# Side-chain substitutions in a minibinder against an IrrE N-terminal-like domain-containing protein

The target was an IrrE N-terminal-like domain-containing protein, or possibly one domain of it, with the sequence: MSSDYQFRGQRVSPLAEAQIQNSAIILCEVLGFKPSRSKNKKFDVCFERLAEYGITLDPVEDRDWSSATHLSIIGHYDPQTLTIRVPNSKYVEACKGDRTALAILFHELGHLVLGHQPSMHFSVMPPTQAEDAEWQADMFAEYALAHLNYEMRQLTFDFY

The starting design was an 80-residue minibinder with the sequence: MRREDLSPEERAEVERRIAGLEERLADFFRRRLGIDRPMTYEERLARINAVIQNSTDGELLLRAMLARTDALRLHDLEAL

Here is the predicted structure of the unmutated complex.
């Protein structure tokens, strides 16, 4: 019968997991993300280096975030300005190594690094998981986190 | 030397010289290759992808991936 895959995001050119993994590792290594068992994680210095590459990371005051988004999203990537926006509380948590907050930031960075343009689609063929921008960004985030010695979540097993 | 160590006038002069260099480099490639027109979207993307596929330099790879993102963005705007 027809495919059961349901798109979560925009349709994009397909990427294999190995391509996504390599991109995530490159980002982490260039920005200086390293595994740490210390409670003194200092990922803020890594995130601050994004500006050297023309990427704007904009931590938005939580009150302003709630007003602008009505809490409908927890992170945002604007491809027009290469800007990633997150609530300031999530940025602070990510700098301290919180897995959930890091996943939010790496997910948005995945959209940017992988070249996602969510408002544009190129094909009428039935979609596949490899063509789902949200799946690609989730895998990017999971591979970035795995590079930092966090446990990967089984995204494709639980709900696909 | 970092750019923030320069006066505003010095920074503006450095930026003008960098932009001029980029234009001269583009002219050099057009003349060497016999191309009298700007590079097409497909030509730019092919060169960027060749860097992504062939380089082992992480800095270059990241910059190439970001250049790819910018090329895709500009192409989508032109299609509107």
């Amino acid at each position: 019968m027809s495919s059961d895959y349901q798109f979560r995001g925009q349709r994009v050119s397909p990427l294999a997991e190995a391509q996504i993994q390599n991109s995530a590792i490159i980002l982490c290594e260039v920005l200086g993300f390293k595994p740490s068992r210390s409670k003194n994680k200092k990922f803020d210095v890594c995130f601050e280096r994004l500006a050297e590459y023309g990427i704007t990371l904009d931590p938005v005051e939580d009150r302003d975030w709630s007003s602008a988004t009505h809490l409908s999203i927890i992170g945002h990537y604007d491809p027009q300005t290469l800007t990633i926006r997150v609530p300031n509380s999530k940025y602070v948590e990510a700098c301290k190594g919180d897995r959930t907050a890091l996943a939010i930031l790496f997910h948005e960075l995945g959209h940017l690094v992988l070249g996602h343009q969510p408002s544009m689609h190129f094909s009428v063929m039935p979609p596949t998981q490899a063509e789902d921008a949200e799946w690609q960004a989730d895998m990017f985030a999971e591979y970035a986190l795995a590079h930092l010695n966090y446990e990967m979540r089984q995204l494709t097993f639980d709900f696909y | 030397m970092r750019r923030e160590d320069l006066s505003p006038e010095e920074r503006a002069e450095v930026e003008r010289r960098i932009a001029g260099l980029e234009e001269r480099l583009a002219d050099f490639f057009r003349r060497r290759l016999g191309i009298d027109r700007p590079m097409t979207y497909e030509e730019r993307l092919a060169r960027i992808n060749a860097v992504i596929q062939n380089s082992t330099d992480g800095e270059l790879l990241l910059r190439a991936m970001l250049a790819r993102t910018d090329a895709l963005r500009l192409h989508d705007l032109e299609a509107l």

The site on the target combined a largely hydrophobic surface (I26, L27, V30, Y53, I55, L112 and V113) with more polar loops around Q80 and Q117. The starting binder engaged both through its third helix.

All structures and outcomes described here were predicted computationally, and none was tested by experiment. Each mutant was made from, and compared with, the best design up to that point, termed the baseline.

## 1. L66F+L72P

In binder helix 3, L66 lay against target Y53 and I55, and L72 against target G115. With both replaced, the mutant scored far below the starting design. No reliable binding pose emerged. Proline probably disrupted the helix, and phenylalanine may have been too bulky, but the two effects were not separated.

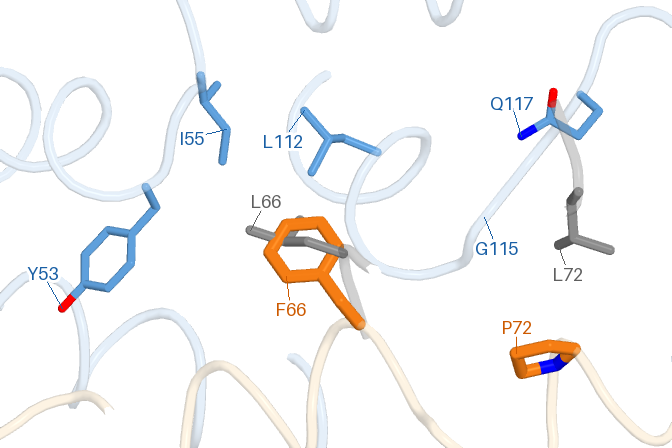
L66F+L72P beside target Y53, I55 and G115, with old side chains in gray, new ones in orange and target residues in blue. Only one of the repeated predictions is pictured each time, with dashes for its possible hydrogen bonds; only those that persist from model to model count as bonds in the text.

## 2. E59V

Binder E59, early in helix 3, packed against target Y53 and formed a hydrogen bond with it. The valine mutant was predicted to bind worse than the baseline, and its placement on the target was uncertain. A valine side chain cannot accept a hydrogen bond from the tyrosine hydroxyl, which may account for the loss.

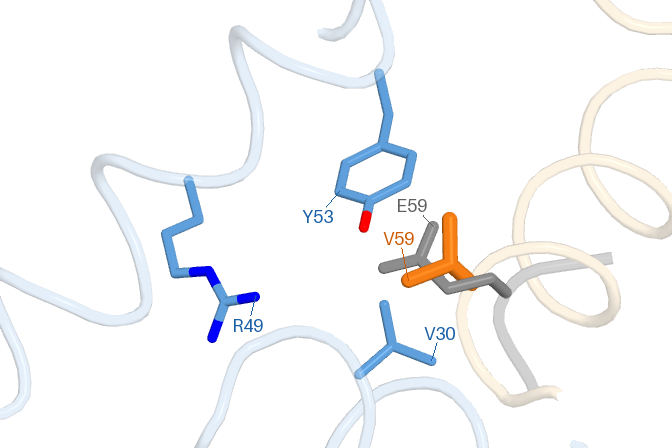
E59V with target V30, R49 and Y53.

## 3. E59D+L61Q+D76Q

These substitutions spanned helix 3, where E59 was hydrogen-bonded to target Y53, L61 rested on target I26 and D76 met target Q117. The mutant scored far above the starting design and became the baseline.

D59 kept both the packing and the hydrogen bond to Y53, and Q61 remained on I26. Q76 formed a hydrogen bond to the backbone of target P118, while binder R17, in helix 1, gained one to target Q80. The shorter acid may have held the tyrosine with less flexibility, and glutamine offered a donor that aspartate lacked, although neither substitution was tested alone.

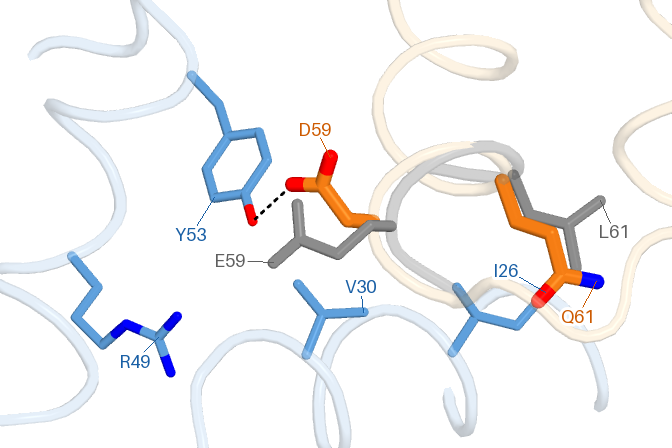
E59D and L61Q with target I26, V30, R49 and Y53.

## 4. R73S+Q76E

Binder R73 lay along target P79, Q80 and Q117, with a hydrogen bond to the last, and binder Q76 was bonded to the backbone of target P118. Predicted binding was far worse for the double mutant, which could not be placed with confidence. Glutamate lacks the amide donor of glutamine and serine lacks the reach of arginine, so either change, or the combined shift toward negative charge, could have been responsible.

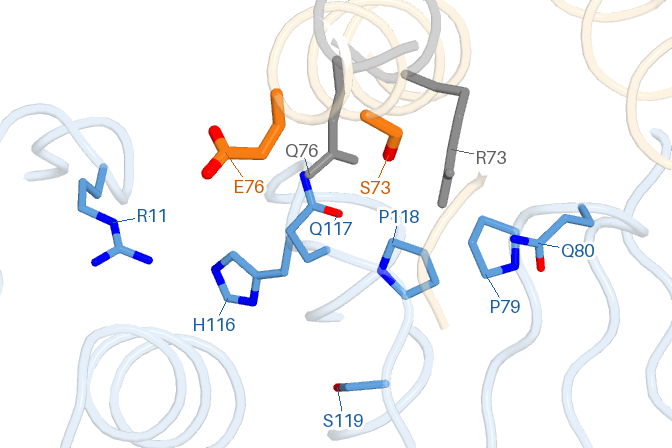
R73S+Q76E among target residues including P79, Q80, Q117 and P118.

## 5. Q61L

This substitution returned binder position 61, which faced target I26, to leucine. The mutant was predicted to bind better and was carried forward, with D59 and Q76 retained.

L61 still packed against I26, and a nonpolar side chain probably suited this isoleucine better than an amide. Elsewhere, binder R24 gained a hydrogen bond to the backbone of target Q80 and contact with target L82, and binder R63 bonded to the backbone of target E52. Binder R17 lost its hydrogen bond to Q80, while binder L66 and R73 left target Y53 and P79, respectively. The result suggested that mutant 3 had improved in spite of L61Q.

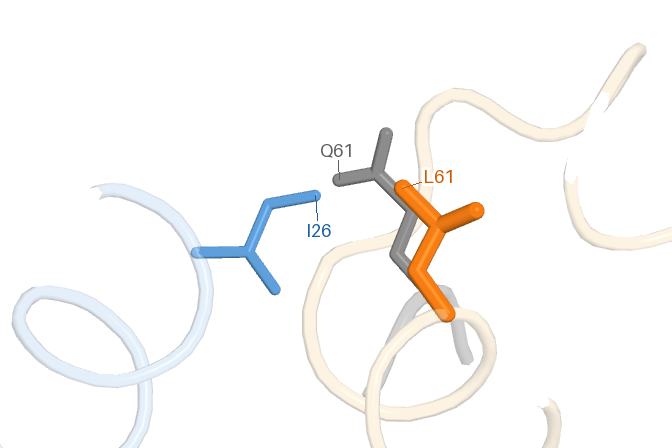
Q61L beside target I26.

## 6. L21I

L21, in binder helix 1, rested against target Q80. Exchanging it for its isomer gave a mutant that scored far below the baseline. I21 made no consistent contact with the target. Binder R24 and L66 also lost their packing against target L82, and binder T69 against target P79, although binder Q76 settled onto target Q117. Branching at the β-carbon may have changed how helix 1 sat against the target loop.

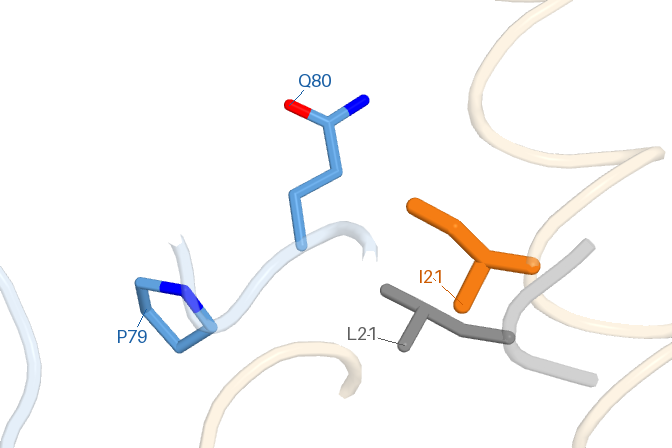
L21I with target P79 and Q80.

## 7. D59N+R63A

Binder D59 and R63 both packed against target Y53, with D59 hydrogen-bonded to it and R63 to the backbone of target E52. This mutant was predicted to bind far worse. N59 kept the hydrogen bond but not the packing, and A63 lost the bond to E52 and only grazed Y53. Renewed contact between binder L66 and Y53 did not compensate. A looser fit around the tyrosine was a plausible cause, though it could not be assigned to either substitution.

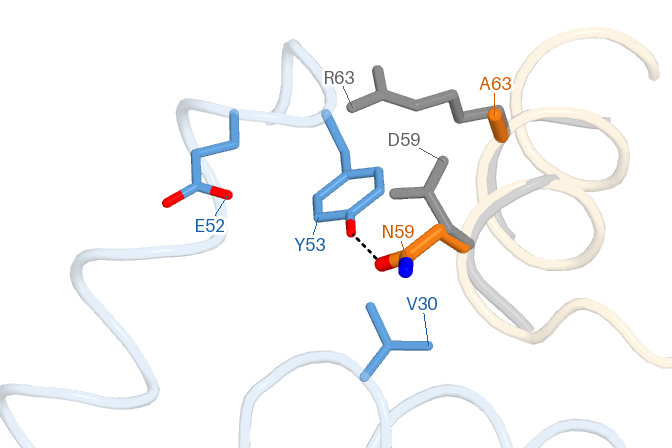
D59N+R63A with target V30, E52 and Y53.

## 8. M1I+R63W+Q76T

The binder's N-terminal M1 had no stable target contact, R63 engaged target E52 and Y53, and Q76, in this baseline, only brushed target Q117. The mutant scored below the baseline.

Its pose shifted, bringing I1 against target W65 and R85, binder V14 against target T81 and binder R17 from target Q80 to T56. W63 stayed on Y53 without the bond to E52, and binder R24 lost its hold on target Q80 and L82. The new contacts apparently did not make up for those displaced.

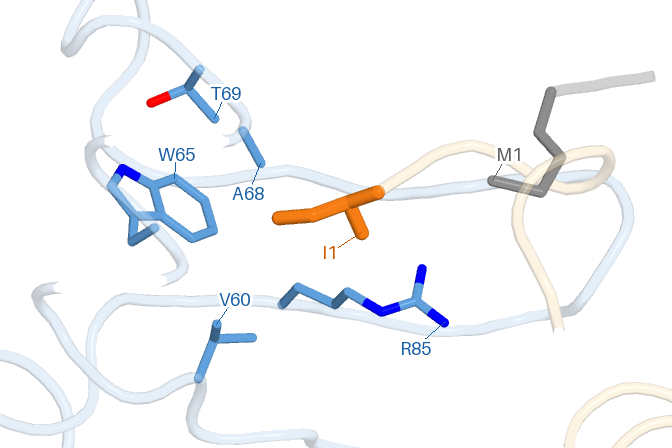
M1I near target W65 and R85, with the old binder laid onto the new pose.

## 9. Q76T

Here binder Q76, with its marginal contact to target Q117, was the only residue replaced. The mutant was predicted to bind far worse than the baseline. T76 lightly touched target Q117 and P118, while binder R24 and R68 lost their hydrogen bonds to the backbones of target Q80 and V113, and binder L66 left target L82.

The local contacts did not explain so large a loss, though threonine's low helix propensity may have contributed. The milder decline of mutant 8 suggested that the cost depended on the accompanying substitutions or the pose.

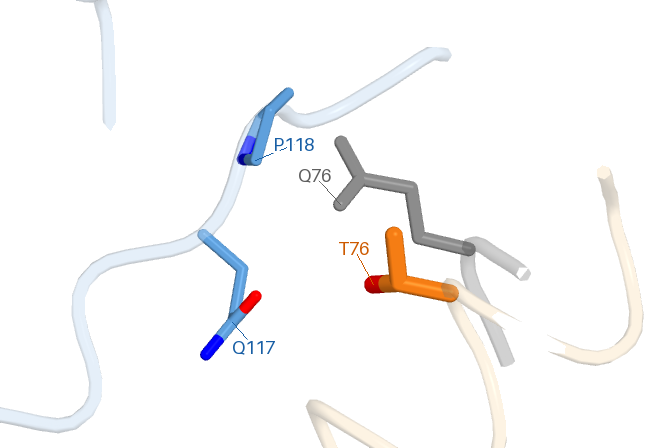
Q76T beside target Q117 and P118.

## 10. L66M

Binder L66 sat in a hydrophobic patch formed by target I55, L82, L112 and V113. With methionine there, the design scored far below the baseline. M66 reached only I55 and L112. Binder R24 lost target Q80 and L82, and binder D59 its packing on target Y53, although binder R17 gained target T81. Hydrophobicity alone seemed insufficient, and branched leucine probably filled the patch better than a flexible, linear chain.

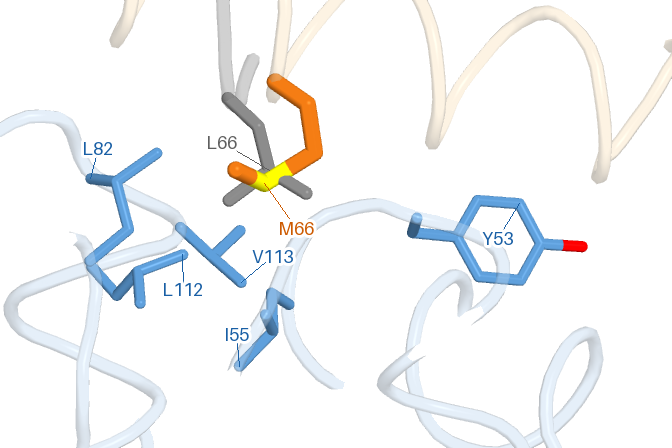
L66M with target Y53, I55, L82, L112 and V113.

## 11. R24K+D59L+L66P

In the baseline, binder R24 engaged target Q80 and L82, binder D59 bonded to target Y53, and binder L66 occupied the hydrophobic patch. The triple mutant was predicted to bind far worse and had no dependable pose. Proline within helix 3 was a likely cause, but leucine at 59 also removed a hydrogen-bond acceptor, and the effect of lysine at 24 remained unknown.

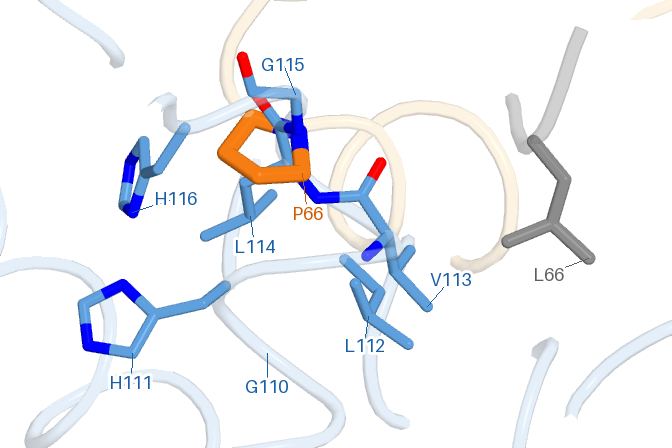
L66P near target L112, V113 and G115, with the mutant laid onto the earlier design's pose.

## 12. L21V+R24D+L66R

Binder L21 and R24 both contacted target Q80, while R24 and binder L66 shared target L82. Replacing all three produced a design scoring far below the baseline. Its position on the target was unresolved. Arginine would have brought a charge into the hydrophobic patch, and the shorter valine and aspartate may have fallen short of the loop; any of these could have contributed.

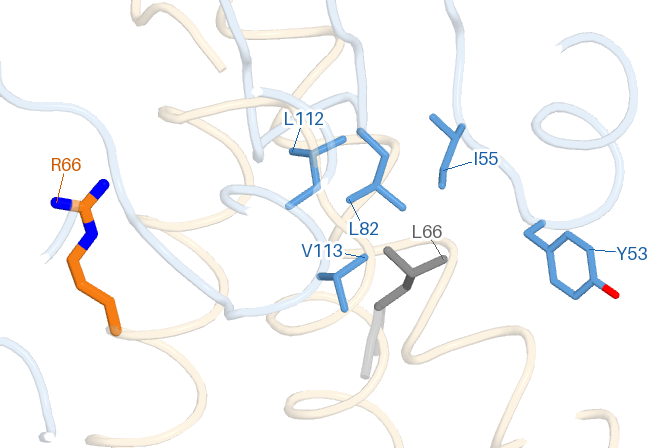
L66R near target I55, L82, L112 and V113, with the mutant overlaid on the earlier design's pose.

## 13. R17T+G58T+Q76S

Binder R17 lay against target Q80, whereas binder G58 only skimmed target I26 and V30, as binder Q76 did target Q117. The combination scored far below the baseline.

T17 scarcely reached Q80, T58 made only glancing contact with target I26, E29 and V30, and S76 had no steady partner. Binder R24 lost target Q80 and L82, and binder D59 its packing on target Y53, although binder L66 gained Y53 and binder R73 bonded to the backbone of target P79. Shortening the side chains at 17 and 76 may have loosened the hold on the target loops.

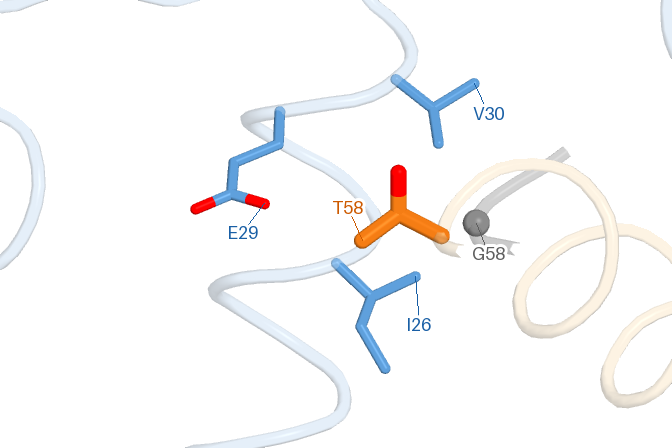
G58T with target I26, E29 and V30.

## 14. R24G+R68V+R73P

Binder R24 and R68 donated hydrogen bonds to the backbones of target Q80 and V113, respectively, and binder R73 lay across target Q80 and Q117. Far worse binding was predicted without these arginines, and no trustworthy pose was obtained. The replacements all lack side-chain donors and favor helices less than arginine does, so both the interface and the fold may have suffered.

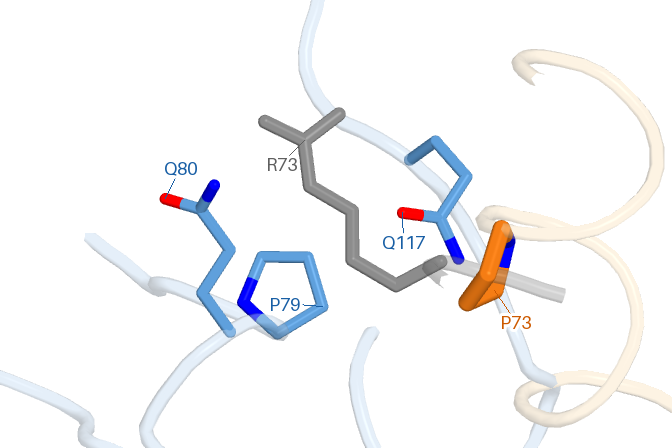
R73P near target P79, Q80 and Q117, with the mutant superimposed on the earlier design's pose.

## 15. G58K+R73A

Binder G58 made slight contact with target I26 and V30, and binder R73, farther along helix 3, packed against target Q80 and Q117. The mutant scored above the baseline and replaced it.

K58 packed against target I26 and E29 and formed a salt bridge with E29. A73 fitted against target P79 and Q80, and binder R17 gained a salt bridge with target D78, a hydrogen bond to Q80 and contact with target T81. Lysine plausibly suited the acidic edge of the hydrophobic surface, and alanine may have left room for R17, but their separate contributions were not established.

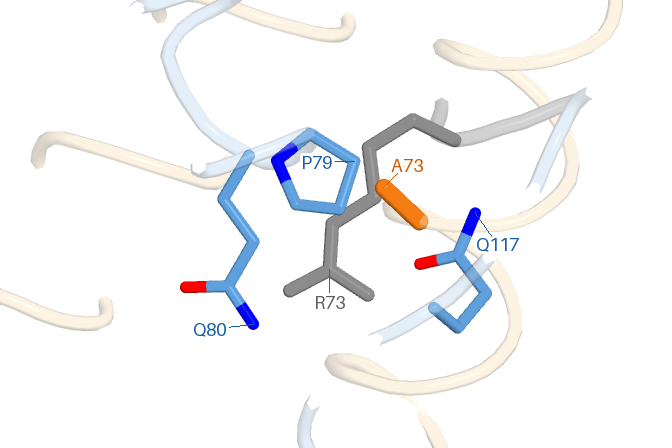
R73A with target P79, Q80 and Q117.

## 16. A73S

This substitution added a hydroxyl to binder A73, which rested on target P79 and Q80. The mutant scored about level with the baseline, and alanine was kept. S73 stayed against Q80 and formed hydrogen bonds to the backbone of P79 and to target Q117, whose benefit may have been offset by desolvation of the hydroxyl. Tolerance of serine here pointed to Q76E as the likelier problem in mutant 4, although the backgrounds differed.

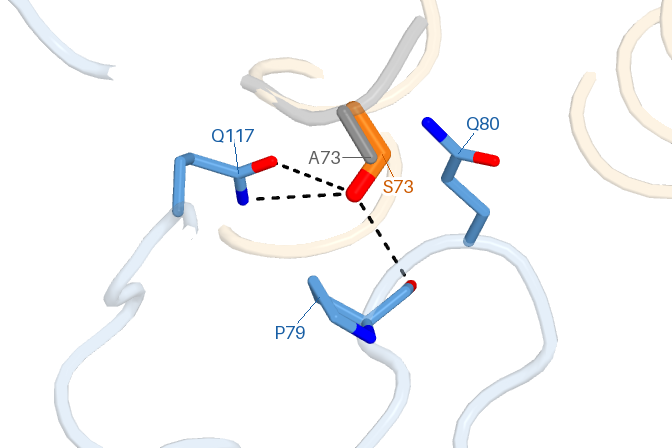
A73S with target P79, Q80 and Q117.

## The final design and the preferences of the site

Mutant 15 was the best design overall. It differed from the starting binder by G58K+E59D+R73A+D76Q, scored far above it and had a confidently predicted interface.

Its sequence was: MRREDLSPEERAEVERRIAGLEERLADFFRRRLGIDRPMTYEERLARINAVIQNSTDKDLLLRAMLARTDALALHQLEAL

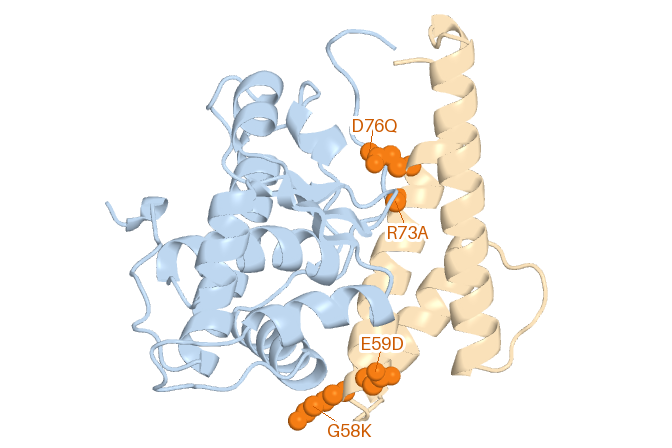
The whole final complex, with the target in pale blue, the binder in pale orange and side chains that differ from the start as orange spheres.

The predictions favored an unbroken helix 3 presenting L61, L62, M65 and L66 to the target's hydrophobic surface. Leucine was preferred to glutamine at 61 and strongly preferred to methionine at 66, whereas 62 and 65 were never varied. Around this core, the favored binder residues were polar: lysine at 58 beside target E29, aspartate at 59 for target Y53, and R63, R68 and T69 bonding to the target backbone. Support for these came mostly from modelled contacts and combined substitutions.

At the target loop from D78 to L82, the predictions favored leucine at binder position 21, flanked by the long side chains of R17 and R24. A small residue, alanine or serine, sufficed at 73 alongside K58, and glutamine was the best-supported choice at 76 despite its sparse contacts. The clearest substitutions to avoid were the β-branched L21I, E59V and Q76T, together with L66M, each of which lowered predicted binding on its own. Combined substitutions also argued against proline in helix 3, an aromatic or charged residue at 66, and shortening the arginines at 17, 24, 63 and 68.